# Tuning an antibody Fv against a Chloroflexota heme-binding protein

The surface covered by this antibody Fv, on a heme-binding protein from Chloroflexota, was chemically mixed. On one side, arginines flanked a short helix. Next to it, strands exposed a nonpolar patch of valine, proline and isoleucines, and another helix presented a cluster of glutamates.

Target sequence: MSITLSEAQRIMDAAIAKAENLNIKITVSVVDNGGRTIAVNRMDGAIWASTYGSLGKAVGASAFGRPSGVMQARANEPTPSGVAQASGGHMILGQGAVPIIRDGNIEGACGVGGGTSEQDEECATAGVATI

Starting design: VH: QVKLVQSGAEVKKPGASVKVSCKASGYTFLQYYMAWVRQAPGQGLEWIGEIYPLDGETNYAQKFQGRATMTADTSTSTVYMELSSLRSEDTAVYYCARAWSSSWRYDVWGQGTTVTVSS VL: DIQMTQSPSSLSASVGDRVTITCQASQDIDKRLNWYQQKPGKAPKLLIYYASKLQSGVPSRFSGSGSGTDYTFTISSLQPEDIATYYCQQSYSLPITFGGGTKVEIK

The predicted pose of the binder on its target:
């Protein structure tokens, strides 16, 4: 099963609300359980590189079923590194995304770019907490 | 809100095993690592290891490798830590703690479970 | 494994005093360092993360600083409720390790 567009909008609204509270400008991306894009919202003033960063990190979190920051710590291991390369540049093993897990299933992921790595993850976490 | 509730105190003899539980509520159990940390009387904090409940991945400190076993029951949102071949120096308070996302900061702790190992 | 050397092991101070506790890592941990407060009979409580960031709900008299291998925790004006043992913890790599603790008492 995978999250719906309506659920993705709730996640993104809450992530952006958190970004506003932190006084930062972000891009937030939500992907389905296969790492395919559901939605991408970039705040006015967020650097456009954060579009790619948020999406790639969301793909990573969806693929590994854990926060992308955990994968960053293991980026030099053969399997995580090889999977990221095999994705053809679609996966970023960096902090800022969290998976969406419901009823024991990976239903997608939320990724954020534009803040510090810690802030990005805080925003993604705030978003996912709404569903 | 977010809570971790641990099982009650245990008294064991040397050579036995103990299994401590930690029931989580108020958050997405499968999305966060859970660590176990112990504290012997009058001593500091000692990390035992961690588990990722979604897939059961575990990491143990070398000192506990082969003696500690962590498991998760996703249907009850409960993590277990079993310590085997108990010795008197295993007498301690055992805490479970949730790692906030991926940063290994422990923002929520269980109340602790006292394990006493004596003859 | 990363060794965390915390000092002093204990201290006594008066209400209102500035209290400083230090923590030294055996290698550069890039500000991946947390501070905890533990009162007798209670679980530890997170106060500071990422060397200097204040956990939600923690009074502003608590602060942290540092980089590389050397980190400092400060209570700007000690209060009676701050009697506790304080621990640093590196969050850089597994296995997670803690400092030996600093017991803070009121004179």
């Amino acid at each position: 099963m995978s999250i719906t567009l309506s659920e993705a909008q709730r996640i993104m609204d809450a992530a952006i609300a958190k970004a506003e509270n932190l006084n930062i400008k972000i891009t937030v991306s939500v992907v389905d359980n296969g790492g395919r894009t559901i939605a991408v919202n970039r705040m006015d003033g967020a650097i456009w590189a954060s579009t790619y960063g948020s999406l790639g990190k969301a793909v990573g979190a969806s693929a590994f079923g854990r926060p992308s920051g955990v994968m960053q710590a293991r980026a030099n291991e053969p399997t995580p590194s090889g999977v990221a390369q095999a994705s053809g540049g679609h996966m970023i093993l960096g902090q800022g995304a969290v998976p969406i897990i419901r009823d024991g299933n990976i239903e997608g992921a939320c990724g954020v770019g534009g803040g510090t790595s810690e802030q990005d993850e805080e925003c993604a976490t705030a978003g996912v907490a709404t569903i | 809100q977010v809570k971790l509730v641990q099982s009650g105190a245990e008294v064991k003899k040397p050579g036995a095993s103990v299994k401590v539980s930690c029931k989580a509520s108020g958050y997405t159990f499968l999305q966060y690592y859970m660590a176990w940390v112990r504290q012997a009387p009058g001593q500091g904090l000692e990390w035992i290891g961690e588990i990722y409940p979604l897939d059961g991945e575990t990491n143990y400190a070398q000192k506990f490798q082969g003696r500690a076993t962590m498991t998760a029951d996703t249907s009850t949102s409960t993590v277990y830590m079993e310590l085997s071949s108990l010795r008197s120096e295993d007498t301690a308070v055992y805490y479970c703690a949730r790692a906030w996302s991926s940063s290994w900061r422990y923002d929520v702790w269980g109340q602790g479970t006292t394990v006493t190992v004596s003859s | 494994d990363i060794q965390m050397t915390q000092s002093p092991s204990s201290l006594s101070a008066s209400v209102g005093d500035r209290v400083t506790i230090t923590c030294q890592a055996s290698q550069d941990i890039d500000k991946r360092l947390n501070w905890y407060q533990q009162k007798p009979g209670k679980a530890p409580k997170l106060l500071i993360y990422y060397a200097s960031k204040l956990q939600s709900g923690v009074p502003s008299r608590f602060s942290g600083s540092g980089s590389g291998t050397d980190y400092t925790f400060t209570i700007s004006s000690l209060q009676p409720e701050d009697i506790a043992t304080y621990y640093c913890q590196q969050s850089y790599s597994l296995p997670i390790t803690f400092g030996g603790g600093t017991k803070v008492e009121i004179k």

All structures and binding effects described here were computed, with none measured in the lab. Residues are numbered sequentially along each chain, not by an antibody scheme. Binder residues are marked VH or VL, and unmarked residues belong to the target. Each variant was built on the current lead, initially the starting design, and compared with it.

## 1. VH Y52S

VH Y52S was predicted to bind far worse. In CDR-H2, VH Tyr52 had hydrogen-bonded to the backbone of Gly65 and rested against Gly65, Arg66 and Pro67. With serine, no reliable binding pose emerged. Serine keeps a hydroxyl, but is probably too short to reach that backbone or cover the loop.

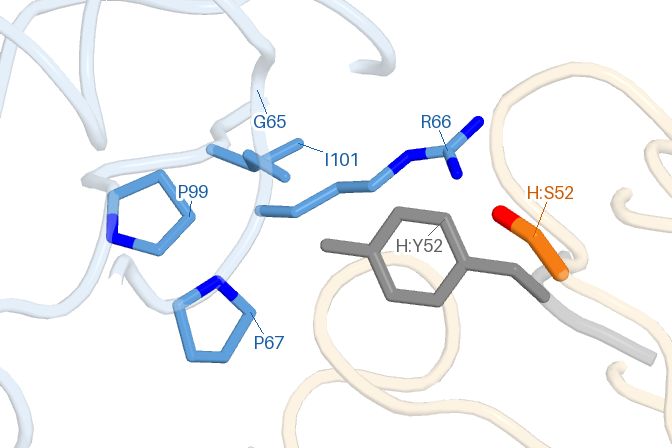
VH Y52S beside Gly65, Arg66 and Pro67, with the old side chain in gray, the new one in orange and target residues in blue. In every panel, a dashed line is a polar contact in that particular model; the text counts only contacts that most of the models share.

## 2. VH W100R/S101I

VH W100R/S101I was a poorer predicted binder. Both original CDR-H3 residues had touched Glu121, and VH Ser101 had hydrogen-bonded to it. Isoleucine cannot make that side-chain bond, and an arginine near the acidic helix apparently did not compensate. The modelled complex was uncertain, and neither substitution could be blamed alone.

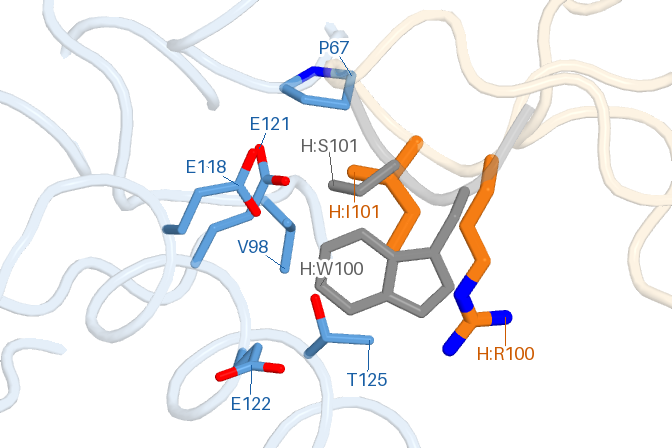
VH W100R/S101I with Glu118, Glu121, Glu122 and Thr125.

## 3. VH S102V

VH S102V was computed to be unfavorable. VH Ser102, also in CDR-H3, had formed a hydrogen bond with Glu121, whereas the valine variant could not be placed with confidence. A short, branched, nonpolar side chain may have given up the polar contact without reaching anything in exchange.

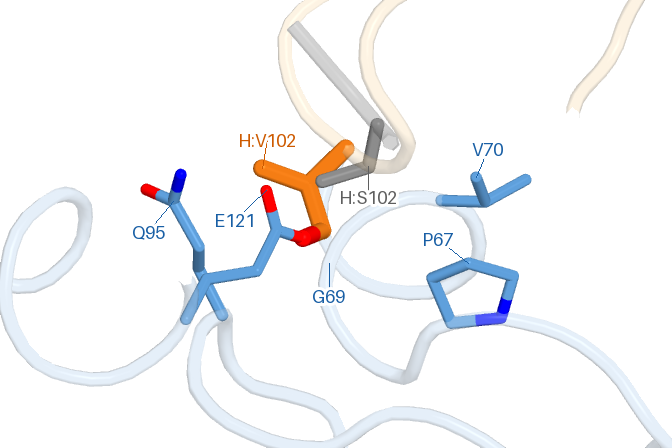
VH S102V with Gly69, Val70, Gln95 and Glu121.

## 4. VH Y32F

VH Y32F was a better predicted binder and became the current lead. In CDR-H1, VH Tyr32 had only grazed Thr125, and phenylalanine, the same ring without the hydroxyl, made no consistent target contact in this variant. The contacts did not explain the gain.

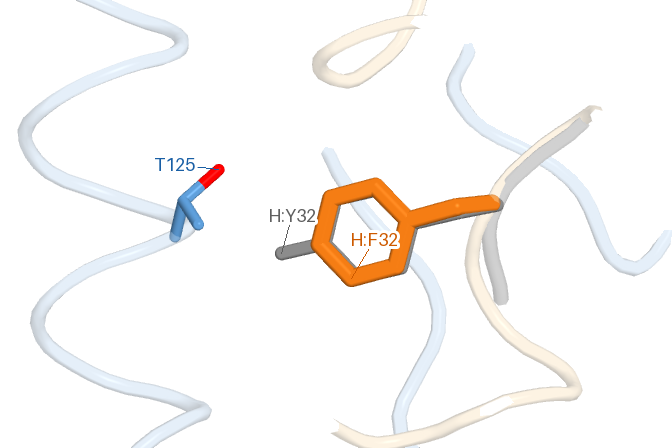
VH Y32F near Thr125.

## 5. VH Y52E

VH Y52E was predicted to bind much worse than the current lead. Glutamate might seem a natural partner for Arg66, but the variant found no dependable pose. Charge was apparently no replacement for the tyrosine's broad contact with the loop and its bond to the Gly65 backbone.

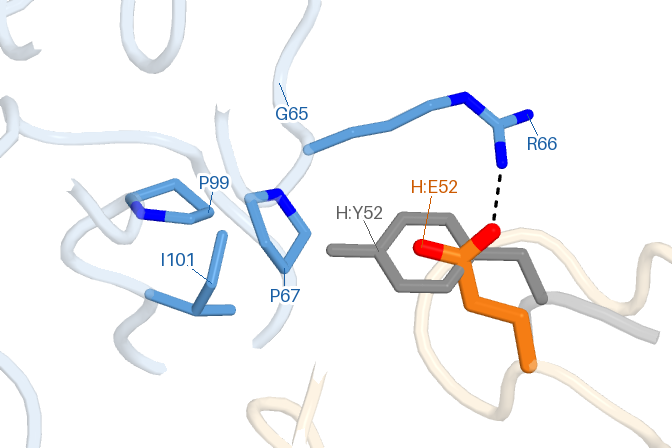
VH Y52E with Gly65, Arg66 and Pro67.

## 6. VH Q31V/R105Y

VH Q31V/R105Y was a far poorer predicted binder. VH Gln31 in CDR-H1 had hydrogen-bonded to the Pro99 backbone and touched Ile101, while VH Arg105 in CDR-H3 had formed salt bridges with Glu118 and Glu122. Valine lacks the amide and tyrosine the positive charge. Either loss could have mattered, and the new interface was too uncertain to read.

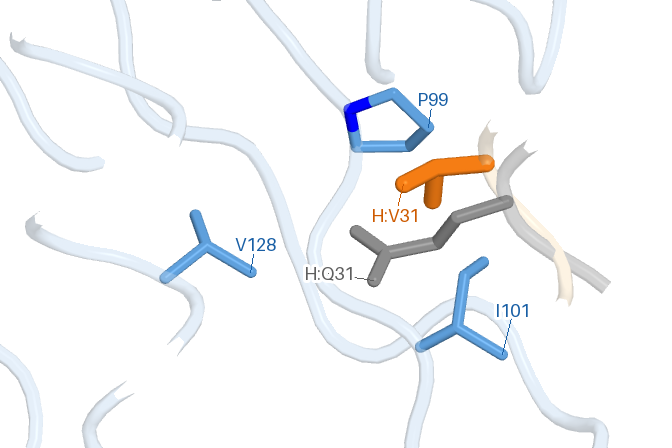
The VH Q31V substitution with Pro99, Ile101 and Val128.

## 7. VL Y50F

VL Y50F was computed to be roughly neutral and was not kept. VL Tyr50 in CDR-L2 had leaned on Glu118, which phenylalanine only brushed. This suggested that neither the hydroxyl nor the closer contact contributed much.

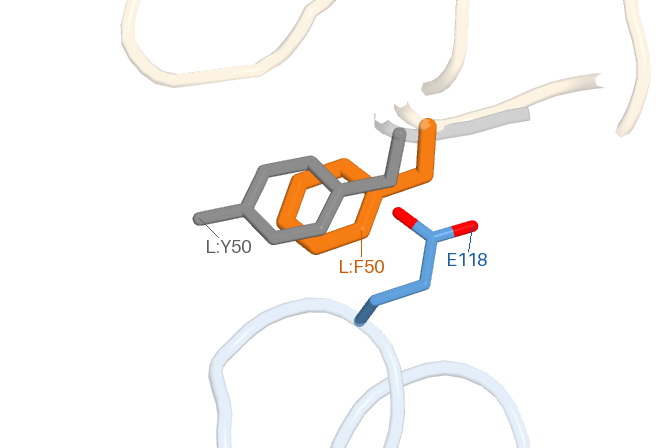
VL Y50F next to Glu118.

## 8. VH Y52L

VH Y52L was computed to be strongly unfavorable, with no convincing pose. Leucine offers nonpolar bulk, but it has neither a flat ring to lay against Pro67 nor a donor for the Gly65 backbone. Hydrophobicity alone seemed insufficient here.

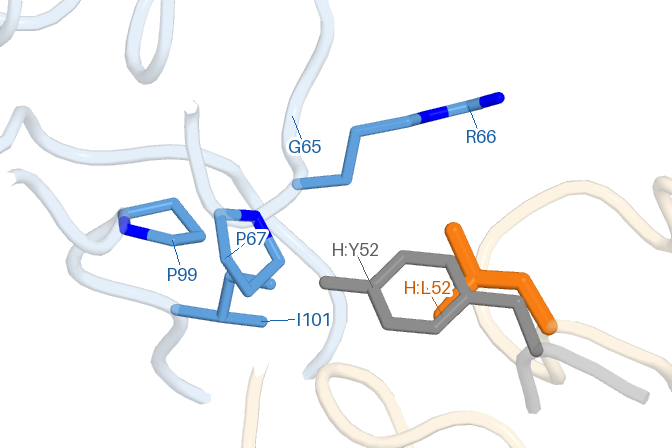
VH Y52L with Gly65, Arg66 and Pro67.

## 9. VH Y52Q

VH Y52Q was a much poorer predicted binder. Glutamine can donate a hydrogen bond, as the tyrosine did to Gly65, yet the complex was poorly defined. Together with serine, glutamate and leucine, it suggested that this loop suited a rigid ring that both packs and holds a donor in place.

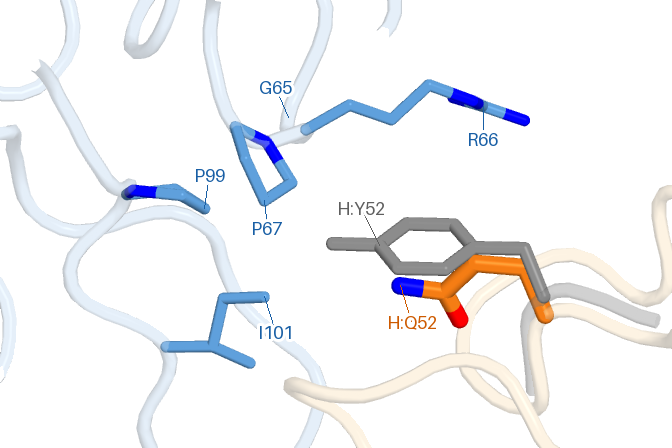
VH Y52Q with Gly65, Arg66 and Pro67.

## 10. VH S102Y

VH S102Y was predicted to bind far better and joined VH Y32F in the current lead. The serine had touched Gly69 and Val70 and hydrogen-bonded to Glu121. Tyrosine instead lay against Gly69, Gln72, Ala73 and Gln95, and its backbone hydrogen-bonded to that of Gly69. The long aromatic side chain probably reached surface that neither serine nor valine could cover.

Contacts shifted elsewhere too. VH Thr28 met Ala129, and VH Gln31 traded its bond to the Pro99 backbone for one to Thr125 and contact with Val98. VH Ser101 stopped packing against Glu121, and VL Tyr49 lost its hydrogen bond to Glu122.

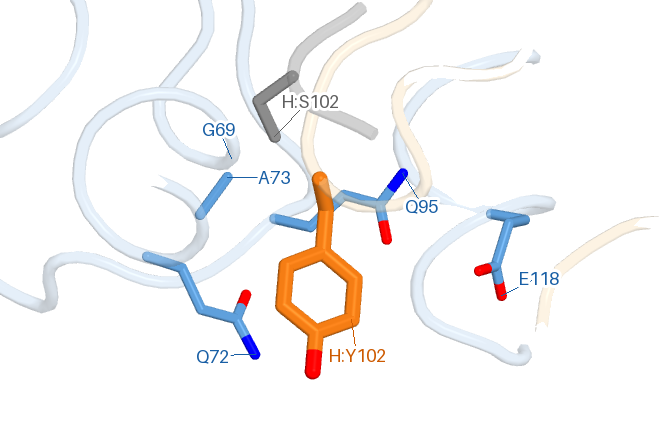
VH S102Y with Gly69, Gln72, Ala73 and Gln95, the old binder superimposed on the new pose.

## 11. VH L54I/VL R32S

VH L54I/VL R32S was predicted to bind far worse. VH Leu54 in CDR-H2 had covered Ile101, Gly104 and Ile106, while VL Arg32 in CDR-L1 had touched Ala73 and hydrogen-bonded to its backbone. The variant gave no trustworthy pose. Isoleucine's different branching, serine's shorter reach, or both could have been responsible.

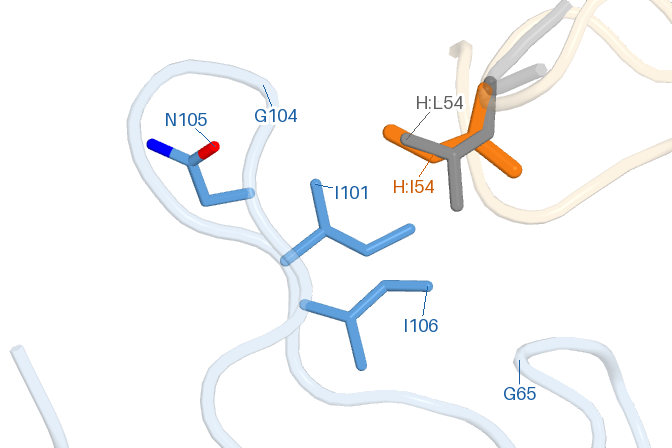
The VH L54I substitution with Ile101, Gly104 and Ile106.

## 12. VL R32K

VL R32K was computed to be highly unfavorable. Lysine preserved the charge, but the Fv no longer had a well-defined placement. The contact with Ala73 and its backbone therefore seemed to depend on arginine's length or its flat guanidinium group. Losing this arginine might also have been enough to explain the previous result.

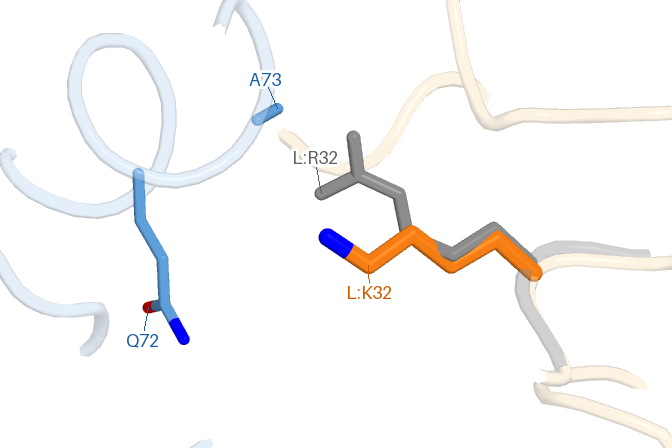
VL R32K with Gln72 and Ala73, the variant superimposed on the earlier design's pose.

## 13. VH L30A/L54F

VH L30A/L54F was a better predicted binder, and both substitutions entered the current lead. VH Ala30 in CDR-H1 still touched Ile101, as leucine had. VH Phe54 kept the contacts with Ile101, Gly104 and Ile106 and added Asn105. Nearby, VH Gln31 gained contact with Pro99 and lost its hydrogen bond to Thr125. The broader ring may have covered the strand patch more fully, with alanine making room, but neither change was tested alone.

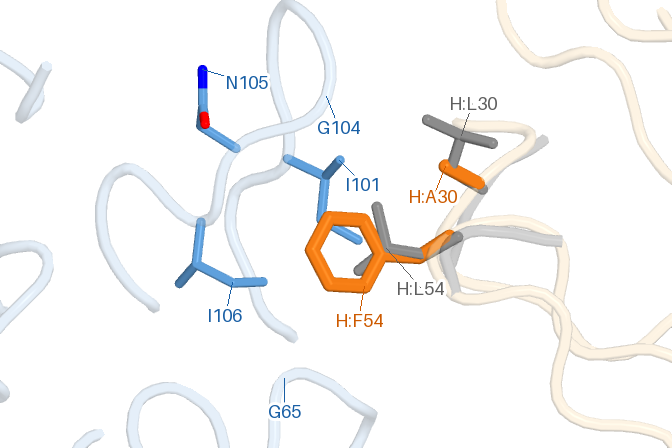
VH L30A/L54F with Ile101, Gly104, Asn105 and Ile106.

## 14. VH Y52F/VL Y49D

VH Y52F/VL Y49D was a far poorer predicted binder, and its pose was unresolved. Phenylalanine kept the ring of VH Tyr52 but lacked the hydroxyl for bonding to Gly65. Aspartate put a negative charge where the framework residue VL Tyr49 had rested on Glu118, inviting repulsion. The pairing left the hydroxyl's own importance unsettled.

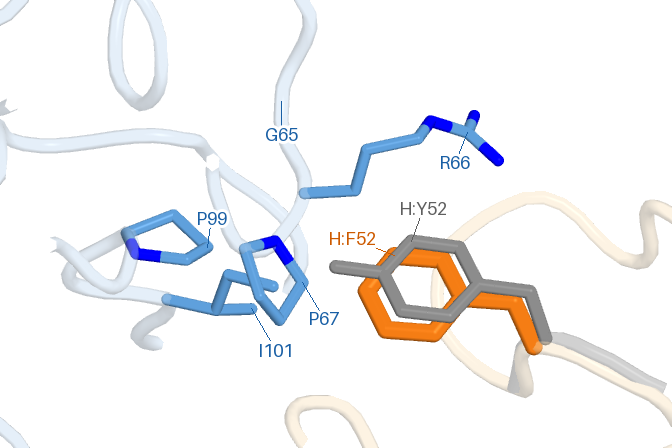
The VH Y52F substitution with Gly65, Arg66 and Pro67.

## 15. VH Y52M/W100Q

VH Y52M/W100Q was predicted to bind much worse. Flexible side chains replaced both the tyrosine on the Gly65 loop and VH Trp100, which had spread across Glu121, Glu122 and Thr125. No reliable complex resulted. Lost aromatic packing was a plausible cause, though the share of each position was unknown.

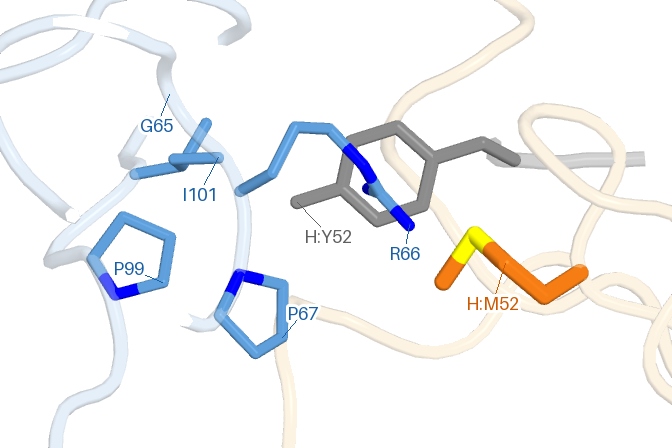
The VH Y52M substitution with Gly65, Arg66 and Pro67.

## 16. VH S103R

VH S103R was computed to be strongly unfavorable. VH Ser103 in CDR-H3 had made only glancing contact with Glu118, and arginine found no lasting partner despite the nearby acids. Meanwhile, VH Thr28 lost contact with Val128 and Ala129, and VH Gln31 with Val98. The added bulk may have shifted the Fv enough to loosen CDR-H1.

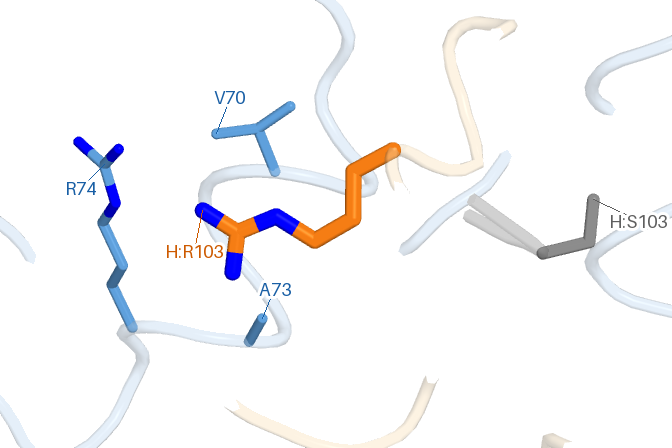
VH S103R with Val70, Ala73 and Arg74, the old binder superimposed on the new pose.

## 17. VH S101A

VH S101A was a much poorer predicted binder. Alanine kept the serine's contacts with Gly69 and Val70 and added Pro67, but lost the hydrogen bond to Glu121. Glu118 also switched its salt bridge from VL Lys53 to VH Arg105. Since only a hydroxyl had been removed, its bond to Glu121 was the likeliest explanation.

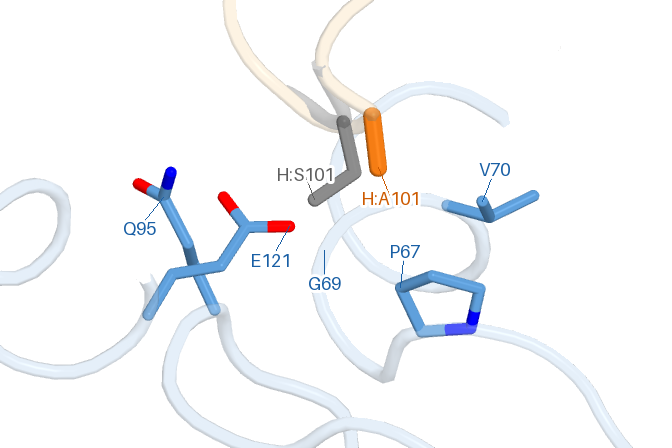
VH S101A with Pro67, Gly69, Val70 and Glu121.

## What this target wants from a binder

The best design was variant 13, carrying VH L30A/Y32F/L54F/S102Y. It was predicted to bind far better than the starting design, and its interface was modelled with confidence.

Final sequence: VH: QVKLVQSGAEVKKPGASVKVSCKASGYTFAQFYMAWVRQAPGQGLEWIGEIYPFDGETNYAQKFQGRATMTADTSTSTVYMELSSLRSEDTAVYYCARAWSYSWRYDVWGQGTTVTVSS VL: DIQMTQSPSSLSASVGDRVTITCQASQDIDKRLNWYQQKPGKAPKLLIYYASKLQSGVPSRFSGSGSGTDYTFTISSLQPEDIATYYCQQSYSLPITFGGGTKVEIK

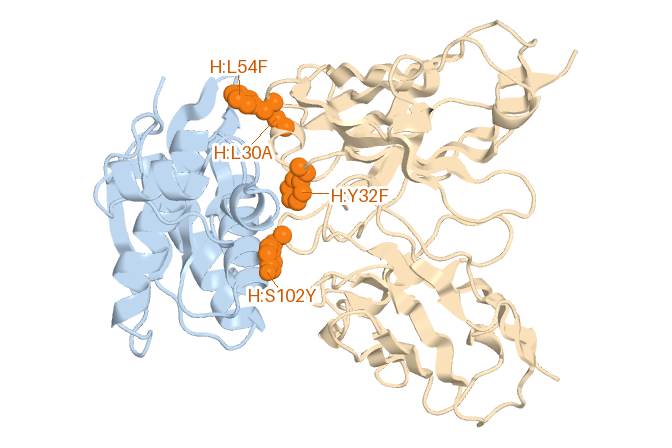
The whole final complex, with the target in pale blue, the binder in pale orange and side chains that differ from the start as orange spheres.

The predictions favored aromatic side chains at the main packing sites. VH Tyr52 suited the loop from Gly65 to Pro67, and VH Tyr102 reached along the short helix and over to Gln95. VH Phe54, paired with a small VH Ala30, suited the patch around Ile101. Phenylalanine was also preferred at VH position 32, where it touched Thr125 in the final model, although the reason for its advantage remained unclear.

They also favored specific hydrogen-bond donors: VH Ser101 for Glu121 and VL Arg32 for the Ala73 backbone. VH Trp100, VH Arg105 and VL Tyr49 met the acidic helix, and VH Gln31 the neighboring strand, but these were changed only in pairs. VH Asp55 and VH Glu57 formed salt bridges with Arg66, as VH Glu50 did with Arg74, and their importance went untested.

The predictions argued against non-aromatic residues at VH position 52, valine at VH position 102 and a bulky arginine at VH position 103. Even conservative changes such as VH S101A and VL R32K carried large computed penalties, so the favored approach was to extend aromatic contact while leaving those donors intact.